# Nanobody substitutions against protein-L-isoaspartate O-methyltransferase

The target was protein-L-isoaspartate O-methyltransferase from Alphaproteobacteria.

Target sequence: MTHFDILRKNMVNSQLLPNAITSKELLNAFRQLKRESFVPASQQAMAYIDRDLQINISAKDGDERFLLDPMVQAKLIQAASVKPTDIVLDVACATGYSTALLAQLANMVVGIEANAKIAELAALHIEQQEIDNAVIICDPLADGYKKEAPYDVIVINGLVEQVPQELFDQLAEDGRLIAVEVSDKSTISAPLGHAFLYHKTHNVVAKRMIFDASPTKLDDFNKLVEFVL

Starting nanobody, numbered sequentially along the chain: QVQLQESGGGLVQAGGSLRLSCAVSGIIVSTYNMYWYRQAPGKQRELVAIIFTEDETAYADSAKGRFTISRDNTKNTVYLQMDNLKPEDTAVYYCNALVDGREYWGQGTQVTVSS

In silico complex, binder last:
Amino acid sequence: MTHFDILRKNMVNSQLLPNAITSKELLNAFRQLKRESFVPASQQAMAYIDRDLQINISAKDGDERFLLDPMVQAKLIQAASVKPTDIVLDVACATGYSTALLAQLANMVVGIEANAKIAELAALHIEQQEIDNAVIICDPLADGYKKEAPYDVIVINGLVEQVPQELFDQLAEDGRLIAVEVSDKSTISAPLGHAFLYHKTHNVVAKRMIFDASPTKLDDFNKLVEFVL
Amino acid sequence: QVQLQESGGGLVQAGGSLRLSCAVSGIIVSTYNMYWYRQAPGKQRELVAIIFTEDETAYADSAKGRFTISRDNTKNTVYLQMDNLKPEDTAVYYCNALVDGREYWGQGTQVTVSS
């Protein structure tokens, strides 16, 4: 058993199981998928920390993304109740780790990232892992990806100020969207989020608060100040 | 109430050694991942070392081979043994844990390495 194999087992036993992750398929996906393979060599020693891991793709231009802490990642995926027949949109897929997890659970996964360098790396990782039911798209995160819509599941991998209507429009009937939204009690120095599960039935989207988390913020979803003349 | 308190910092010459301690109350240290971070003046806080729940360890590249994280479960205390210290290791050192979705930090202990 390699050093990473031990750390991966410990991630499941100490970060997931104690935190109400009960889906056998999801737990198996975390046991089998090598998280370190989605992390640059210089950062692989930290792949299994129990917090967000900031991934430095390029030191020059701040092309930074993060992998969600394993517990938050698992809670988001579990709350979405992914089925083997589902088509999933994985928003802010980063280096492709979340997409690879979802690909073990779903029929097809569309991962989306806004930065071309990050999207290229994610696509490379999906190819290297020989995952044939996932594709990585480089487009603005808030636009989703209409060409493969509607989606049975949409997962947003970070803290957002709001979920744009465009993503709800891309949900299928009985579709679920899971996102962590900035709390009205949040401050710059103490960001606080609520995870909401959105469920679409008969073209109506209802939401339910599932858990609290404070993942890294995705600025792609900041509210815009509109200028009105 | 989870509380973390660092000690053992101080002034040391380059090439010297220090042992930092993190006394922990409110949790059993063997059941959580325990972390050492540091923050130098004008820099972001950076991860230095981790001890995982089953005593596996990981280190930042800057610390590998020189620093050793350990814990004593009978004293509920986490240690950072720092050997062959360099001026670049000058920072405030923090003990940290994530407990039930909340981060806990100590107040930090200053380490100053003179050339």
């Amino acid at each position: 058993m390699t050093h990473f194999d031990i750390l991966r087992k410990n991630m499941v036993n100490s970060q997931l199981l104690p935190n109400a992750i009960t889906s056998k398929e999801l737990l198996n996906a975390f046991r089998q998928l090598k998280r370190e393979s989605f992390v640059p060599a210089s950062q692989q020693a930290m792949a299994y920390i129990d917090r967000d891991l900031q991934i430095n793709i390029s030191a020059k231009d701040g092309d930074e993304r993060f992998l969600l802490d394993p517990m938050v990642q698992a809670k988001l995926i579990q709350a979405a109740s992914v089925k083997p027949t589902d088509i999933v949109l994985d928003v802010a897929c980063a280096t492709g780790y979340s997409t690879a997890l979802l690909a073990q659970l779903a029929n097809m996964v569309v991962g989306i990232e806004a930065n071309a360098k990050i999207a290229e790396l994610a696509a490379l990782h999906i190819e290297q892992q020989e995952i044939d039911n996932a594709v990585i798209i480089c487009d603005p995160l808030a636009d989703g990806y209409k060409k493969e819509a509607p989606y049975d599941v949409i997962v947003i991998n970070g803290l957002v100020e709001q979920v744009p209507q465009e993503l709800f429009d891309q949900l299928a009937e009985d579709g679920r969207l899971i996102a962590v939204e900035v709390s009205d009690k949040s401050t710059i120095s103490a960001p606080l989020g609520h995870a909401f599960l959105y469920h679409k039935t008969h073209n109506v989207v209802a939401k339910r608060m599932i858990f609290d988390a404070s993942p890294t913020k995705l600025d792609d979803f900041n509210k815009l100040v509109e200028f009105v003349l | 109430q989870v509380q973390l308190q660092e000690s053992g910092g101080g002034l040391v010459q380059a090439g010297g050694s220090l042992r930092l301690s993190c006394a922990v109350s409110g949790i059993i240290v063997s059941t959580y991942n325990m972390y050492w971070y540091r923050q130098a003046p004008g820099k972001q806080r950076e991860l230095v070392a981790i001890i995982f729940t089953e005593d596996e360890t990981a280190y930042a590249d800057s610390a590998k081979g020189r620093f050793t994280i350990s814990r004593d479960n009978t004293k509920n205390t986490v240690y950072l043994q720092m050997d062959n210290l360099k001026p670049e290791d000058t920072a405030v050192y923090y003990c940290n844990a994530l407990v039930d979705g909340r981060e806990y930090w100590g107040q930090g202990t200053q380490v100053t390495v003179s050339s």

All structures and effects of substitutions described here were predicted by computation, and none was measured.

## CDR2 at the target's N-terminal helix

The first candidate carried E56V in CDR2, where Glu56 had hydrogen-bonded to target His3 and rested against Ile6 and Leu7 of the same helix. The prediction for E56V was favorable, and this candidate became the working design. Val56 gave up the hydrogen bond and lay against target His3 and Leu7. A compact nonpolar side chain probably suited this partly hydrophobic helix face better than a carboxylate.

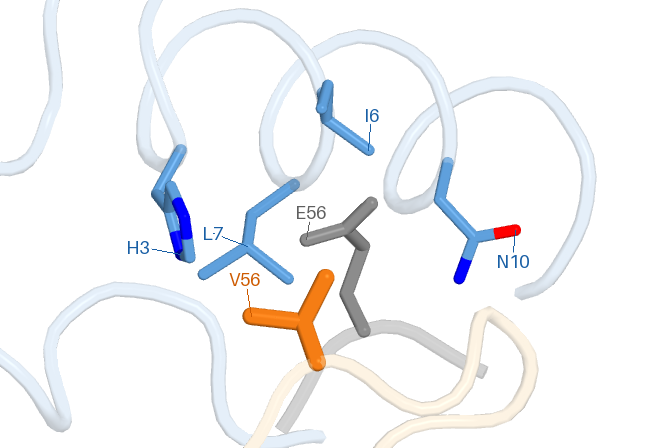
E56V beside target His3, Ile6, Leu7 and Asn10, with the old side chain gray, the new one orange and target residues blue. Throughout, dashed lines are the polar contacts of just the one model drawn; the description keeps to bonds found in a majority of the models.

## CDR3 at the target's Asp50–Arg51 loop

L98M replaced a CDR3 leucine that had leaned on target Asp50. The prediction flagged it as probably tighter than the working design, and it was kept. Met98 touched the same residue, so the contacts alone did not explain the gain, though a flexible, unbranched chain may have fitted the loop more easily.

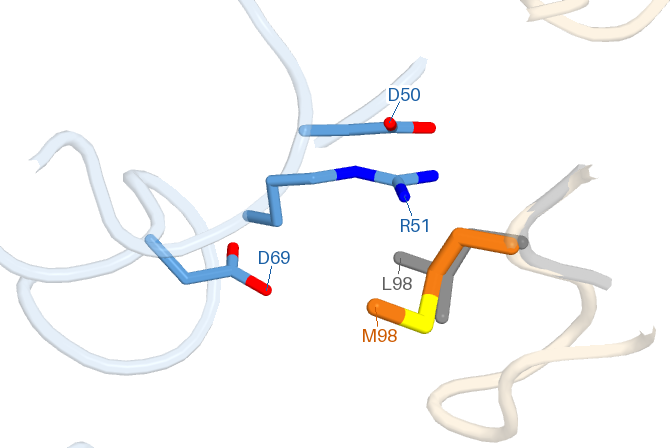
L98M with target Asp50, Arg51 and Asp69.

E103Y changed the binder glutamate that had formed a salt bridge with target Arg51. Judged against the working design, it was predicted to diminish binding, and Glu103 stayed. Tyr103 still lay against the arginine, but a neutral ring apparently could not make up for the lost charge pairing.

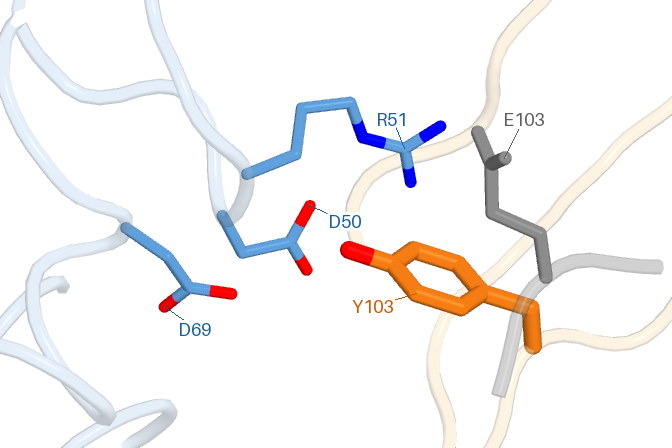
E103Y with target Asp50, Arg51 and Asp69.

N96Q lengthened binder Asn96, a hydrogen-bond partner of target Arg51, by one methylene. The computed effect was unfavorable, and the substitution was dropped. Gln96 kept the hydrogen bond, while the arginine's packing shifted from binder Tyr35 to Tyr37. The longer amide may have nudged it into a poorer position.

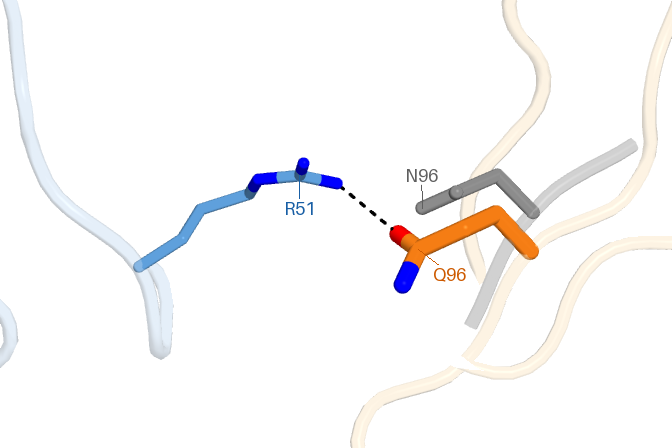
N96Q with target Arg51.

## CDR1 between the target's loop and helix

Y35K altered binder Tyr35, which had sat against target Ile49 and Arg51 and hydrogen-bonded to both the backbone and side chain of Asp50. It was flagged in prediction as probably far looser than the working design and was discarded. The candidate could not be placed reliably on the target. Lysine presumably lacked the ring's packing surface and brought positive charge too near target Arg51.

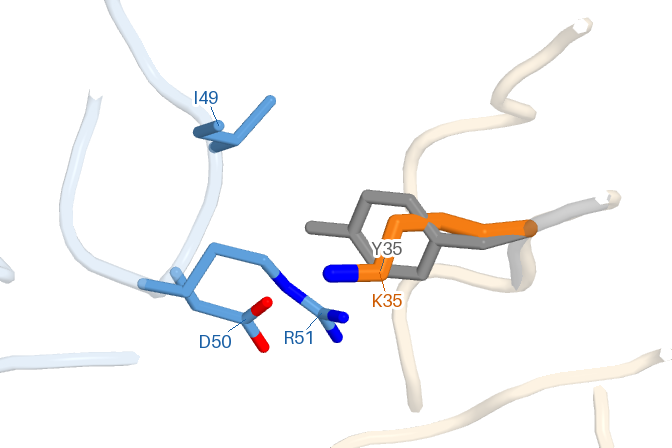
Y35K laid onto the earlier design's pose, with target Ile49, Asp50 and Arg51.

N33Y enlarged binder Asn33, which had only grazed target Gln15, Tyr48 and Asp50. Compared with the working design, it conferred greatly improved predicted binding and was carried forward. Tyr33 hydrogen-bonded to target Asn10 and Gln15 and packed against Ser14, Gln15 and Asp50. Binder Thr53 also gained hydrogen bonds to target Asn10 and Ser14. The tyrosine probably filled a gap between helix and loop, outweighing losses elsewhere that included the hydrogen bond from binder Tyr37 to target Arg51.

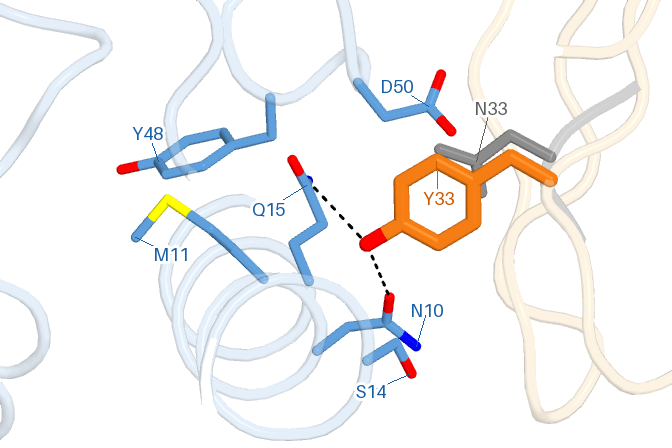
N33Y with target Asn10, Met11, Ser14, Gln15, Tyr48 and Asp50.

Y33W exchanged that tyrosine, with its hydrogen bonds to target Asn10 and Gln15, for tryptophan. The prediction was strongly unfavorable, so Tyr33 remained. No dependable binding arrangement emerged. The indole may have been too wide for the space, and it had no hydroxyl to offer the target's amides.

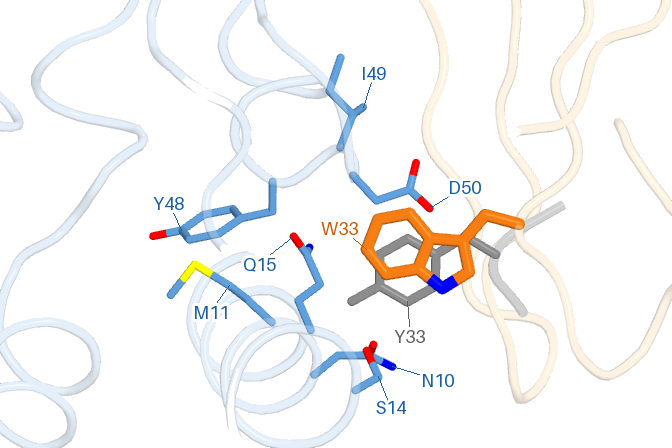
Y33W among target residues including Asn10, Ser14, Gln15 and Asp50.

Y35A cut binder Tyr35, which had engaged target Ile49, Asp50 and Arg51, down to a methyl group. Modelling flagged it as probably much looser than the working design, and it was not kept. Ala35 scarcely reached target Arg51, both hydrogen bonds to Asp50 vanished, and binder Thr53 and Val56 lost some helix contacts. Together with Y35K, this suggested that the tyrosine itself mattered, beyond any need to avoid positive charge.

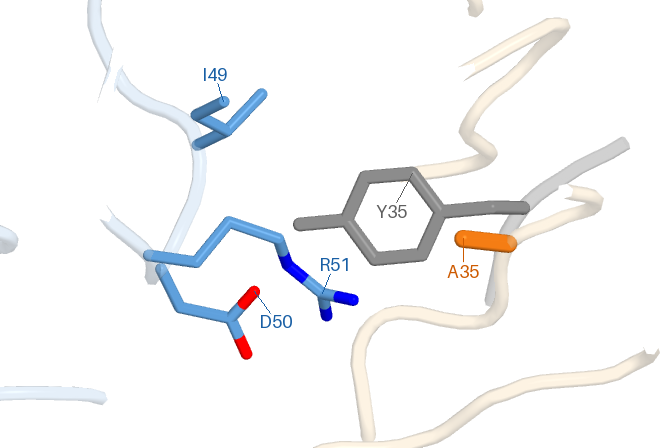
Y35A with target Ile49, Asp50 and Arg51.

## The CDR2 and CDR3 flanks

The next candidate combined A58V, M98Y and E103D. Binder Ala58 had only brushed target His3 and Ala45, Met98 had touched target Asp50 and Arg51, and Glu103 had paired with that arginine. Judged against the working design, the trio left predicted binding about the same and was not adopted. Val58 reached target Leu7 and Ala45, Tyr98 kept the methionine's partners, and Asp103 preserved the salt bridge. Each substitution may have been neutral, or their effects may have cancelled.

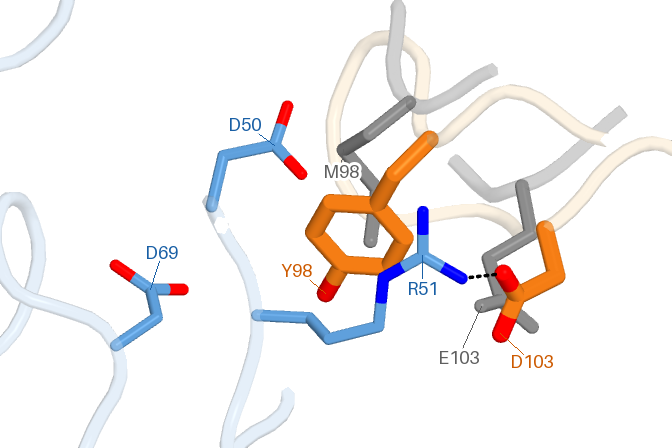
M98Y and E103D with target Asp50, Arg51 and Asp69.

F52K replaced binder Phe52, whose ring had rested on target Leu7 and Tyr48. Its computed effect was highly unfavorable, and it was set aside. With no trustworthy model of the complex, the reason could only be inferred: burying a charged amine against this hydrophobic patch was probably costly.

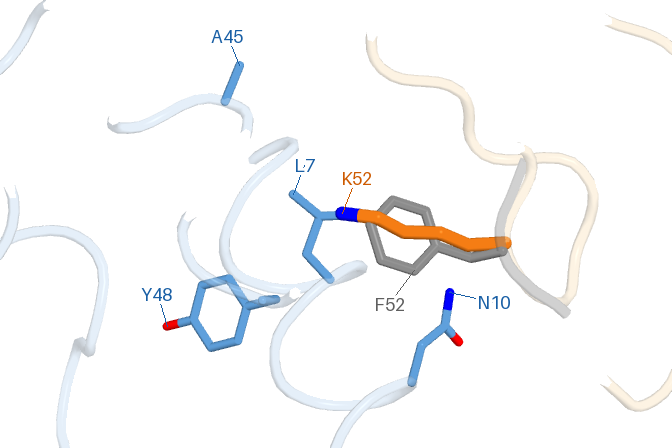
F52K with target Leu7, Asn10, Ala45 and Tyr48.

T53L changed binder Thr53, which had hydrogen-bonded to target Asn10 and Ser14. The prediction marked it as probably indistinguishable from the working design, which kept its threonine. Leu53 simply lay against target Asn10, while binder Tyr33 moved a hydrogen bond from target Asn10 to Ser14 and binder Tyr35 gained one to target Arg51. These adjustments may have offset the lost polar contacts.

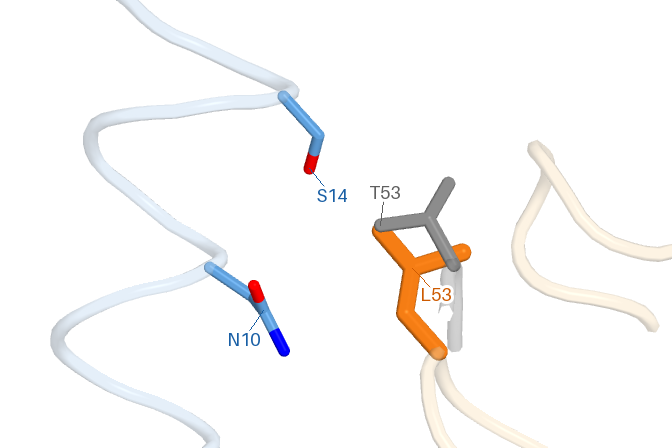
T53L with target Asn10 and Ser14.

## Across the CDR surface

Y33F, F52L and V56P came together. Binder Tyr33 had hydrogen-bonded to target Asn10 and Gln15, Phe52 had met target Leu7 and Tyr48, and Val56 had touched target Ile6 and Leu7. Relative to the working design, the set was expected to diminish binding greatly and was rejected. The binder's placement was uncertain. The missing hydroxyl, the smaller side chain at 52 and proline's backbone constraint were all possible causes that could not be separated.

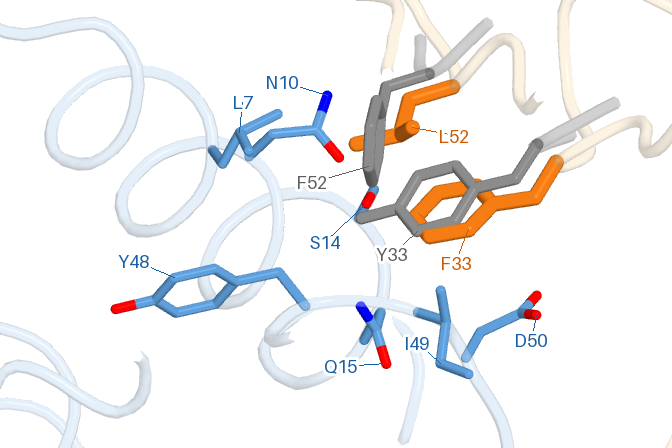
Y33F and F52L among target residues including Leu7, Asn10, Gln15 and Tyr48.

Another candidate joined F52M, A58V and M98Y. Binder Phe52 had contacted target Leu7 and Tyr48, Ala58 had hardly reached target His3 and Ala45, and Met98 had lain on target Asp50 and Arg51. The prediction was favorable, and all three entered the working design. Met52 kept both of the ring's partners and added target Asn10, Val58 met target Leu7 and Ala45, and Tyr98 covered target Asp50 and Arg51.

Closer packing around the helix was a plausible reason. A58V and M98Y had earlier made no net difference alongside E103D, so either Met52 helped here or Asp103 had masked a benefit there.

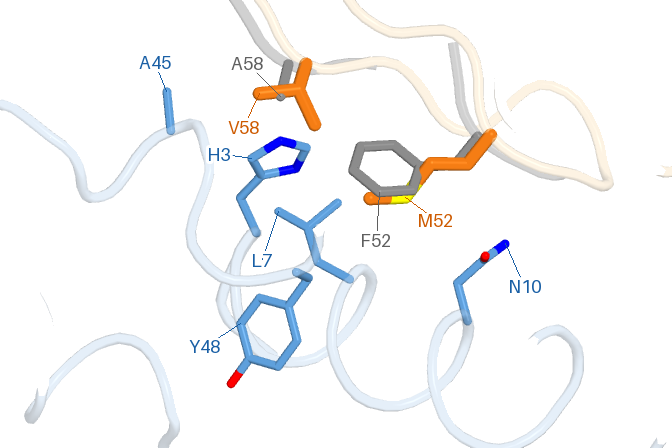
F52M and A58V with target His3, Leu7, Asn10, Ala45 and Tyr48.

Y33H, M52H and N96V were then combined. Binder Tyr33 had bonded to target Asn10 and Gln15, Met52 had touched target Leu7, Asn10 and Tyr48, and Asn96 had bonded to target Arg51. The prediction flagged the set as probably far looser than the working design, and it was dropped. No reliable complex was obtained. Histidine may have been too short at 33 or too polar at 52, and valine's side chain could not hydrogen-bond, but no single cause was isolated.

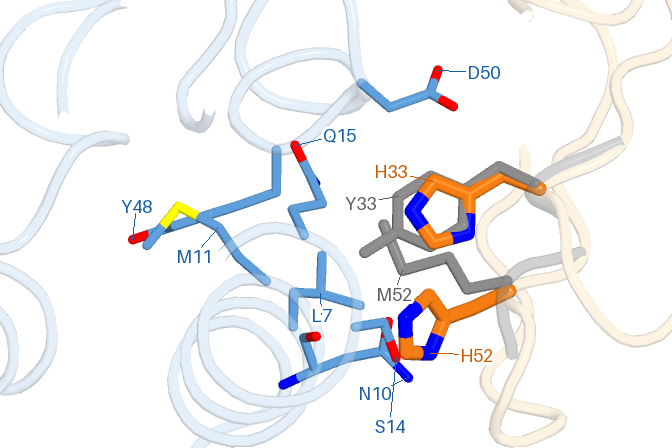
Y33H and M52H laid onto the earlier design's pose, with target residues including Leu7, Asn10, Gln15 and Tyr48.

Y33A, Y35H and Y98F replaced three binder tyrosines. The first had linked target Asn10, Gln15 and Asp50, the second had held target Ile49 through Arg51, and the third had covered target Asp50 and Arg51. Judged against the working design, they conferred much weaker predicted binding and were not retained. The model gave no credible placement. Losing packing and hydrogen bonds on both helix and loop was the likely cause, though each substitution's share was unknown.

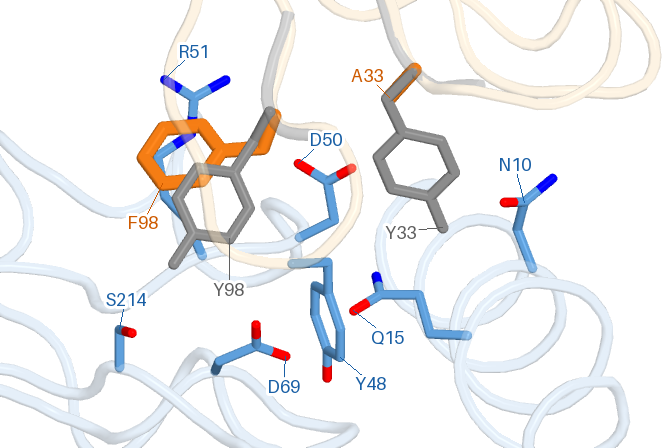
Y33A and Y98F laid onto the earlier design's pose, with target residues including Asn10, Gln15, Asp50 and Arg51.

## The whole interface

The best design overall carried N33Y, F52M, E56V, A58V and L98Y. Its interface was modelled with confidence, and it was predicted to bind far better than the starting nanobody.

Final sequence: QVQLQESGGGLVQAGGSLRLSCAVSGIIVSTYYMYWYRQAPGKQRELVAIIMTEDVTVYADSAKGRFTISRDNTKNTVYLQMDNLKPEDTAVYYCNAYVDGREYWGQGTQVTVSS

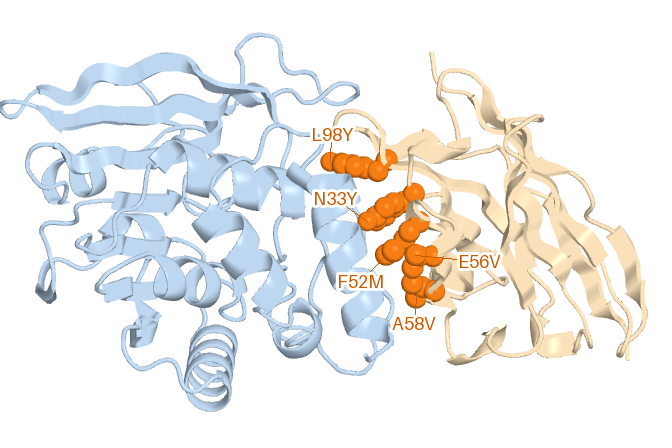
The final complex, with the target pale blue, the binder pale orange and side chains that differ from the start as orange spheres.

Above all, the predictions favored two CDR1 tyrosines: Tyr33 spanning from target Asn10 and Gln15 to Asp50, and Tyr35 holding the target's Ile49–Arg51 loop. Around target Ile6, Leu7, Ala45 and Tyr48, they favored nonpolar side chains at binder positions 52, 56 and 58, with methionine and two valines the best set tried. Target Arg51 was best served by a short amide at binder position 96 and an acid at 103. Binder position 98 accommodated methionine or tyrosine, and 53 accepted threonine or leucine.

The predictions argued against tryptophan at binder position 33, lysine or alanine at 35, lysine at 52, glutamine at 96 and tyrosine at 103. Every candidate that gave up Tyr33 or Tyr35, alone or with other substitutions, was predicted to bind far more weakly.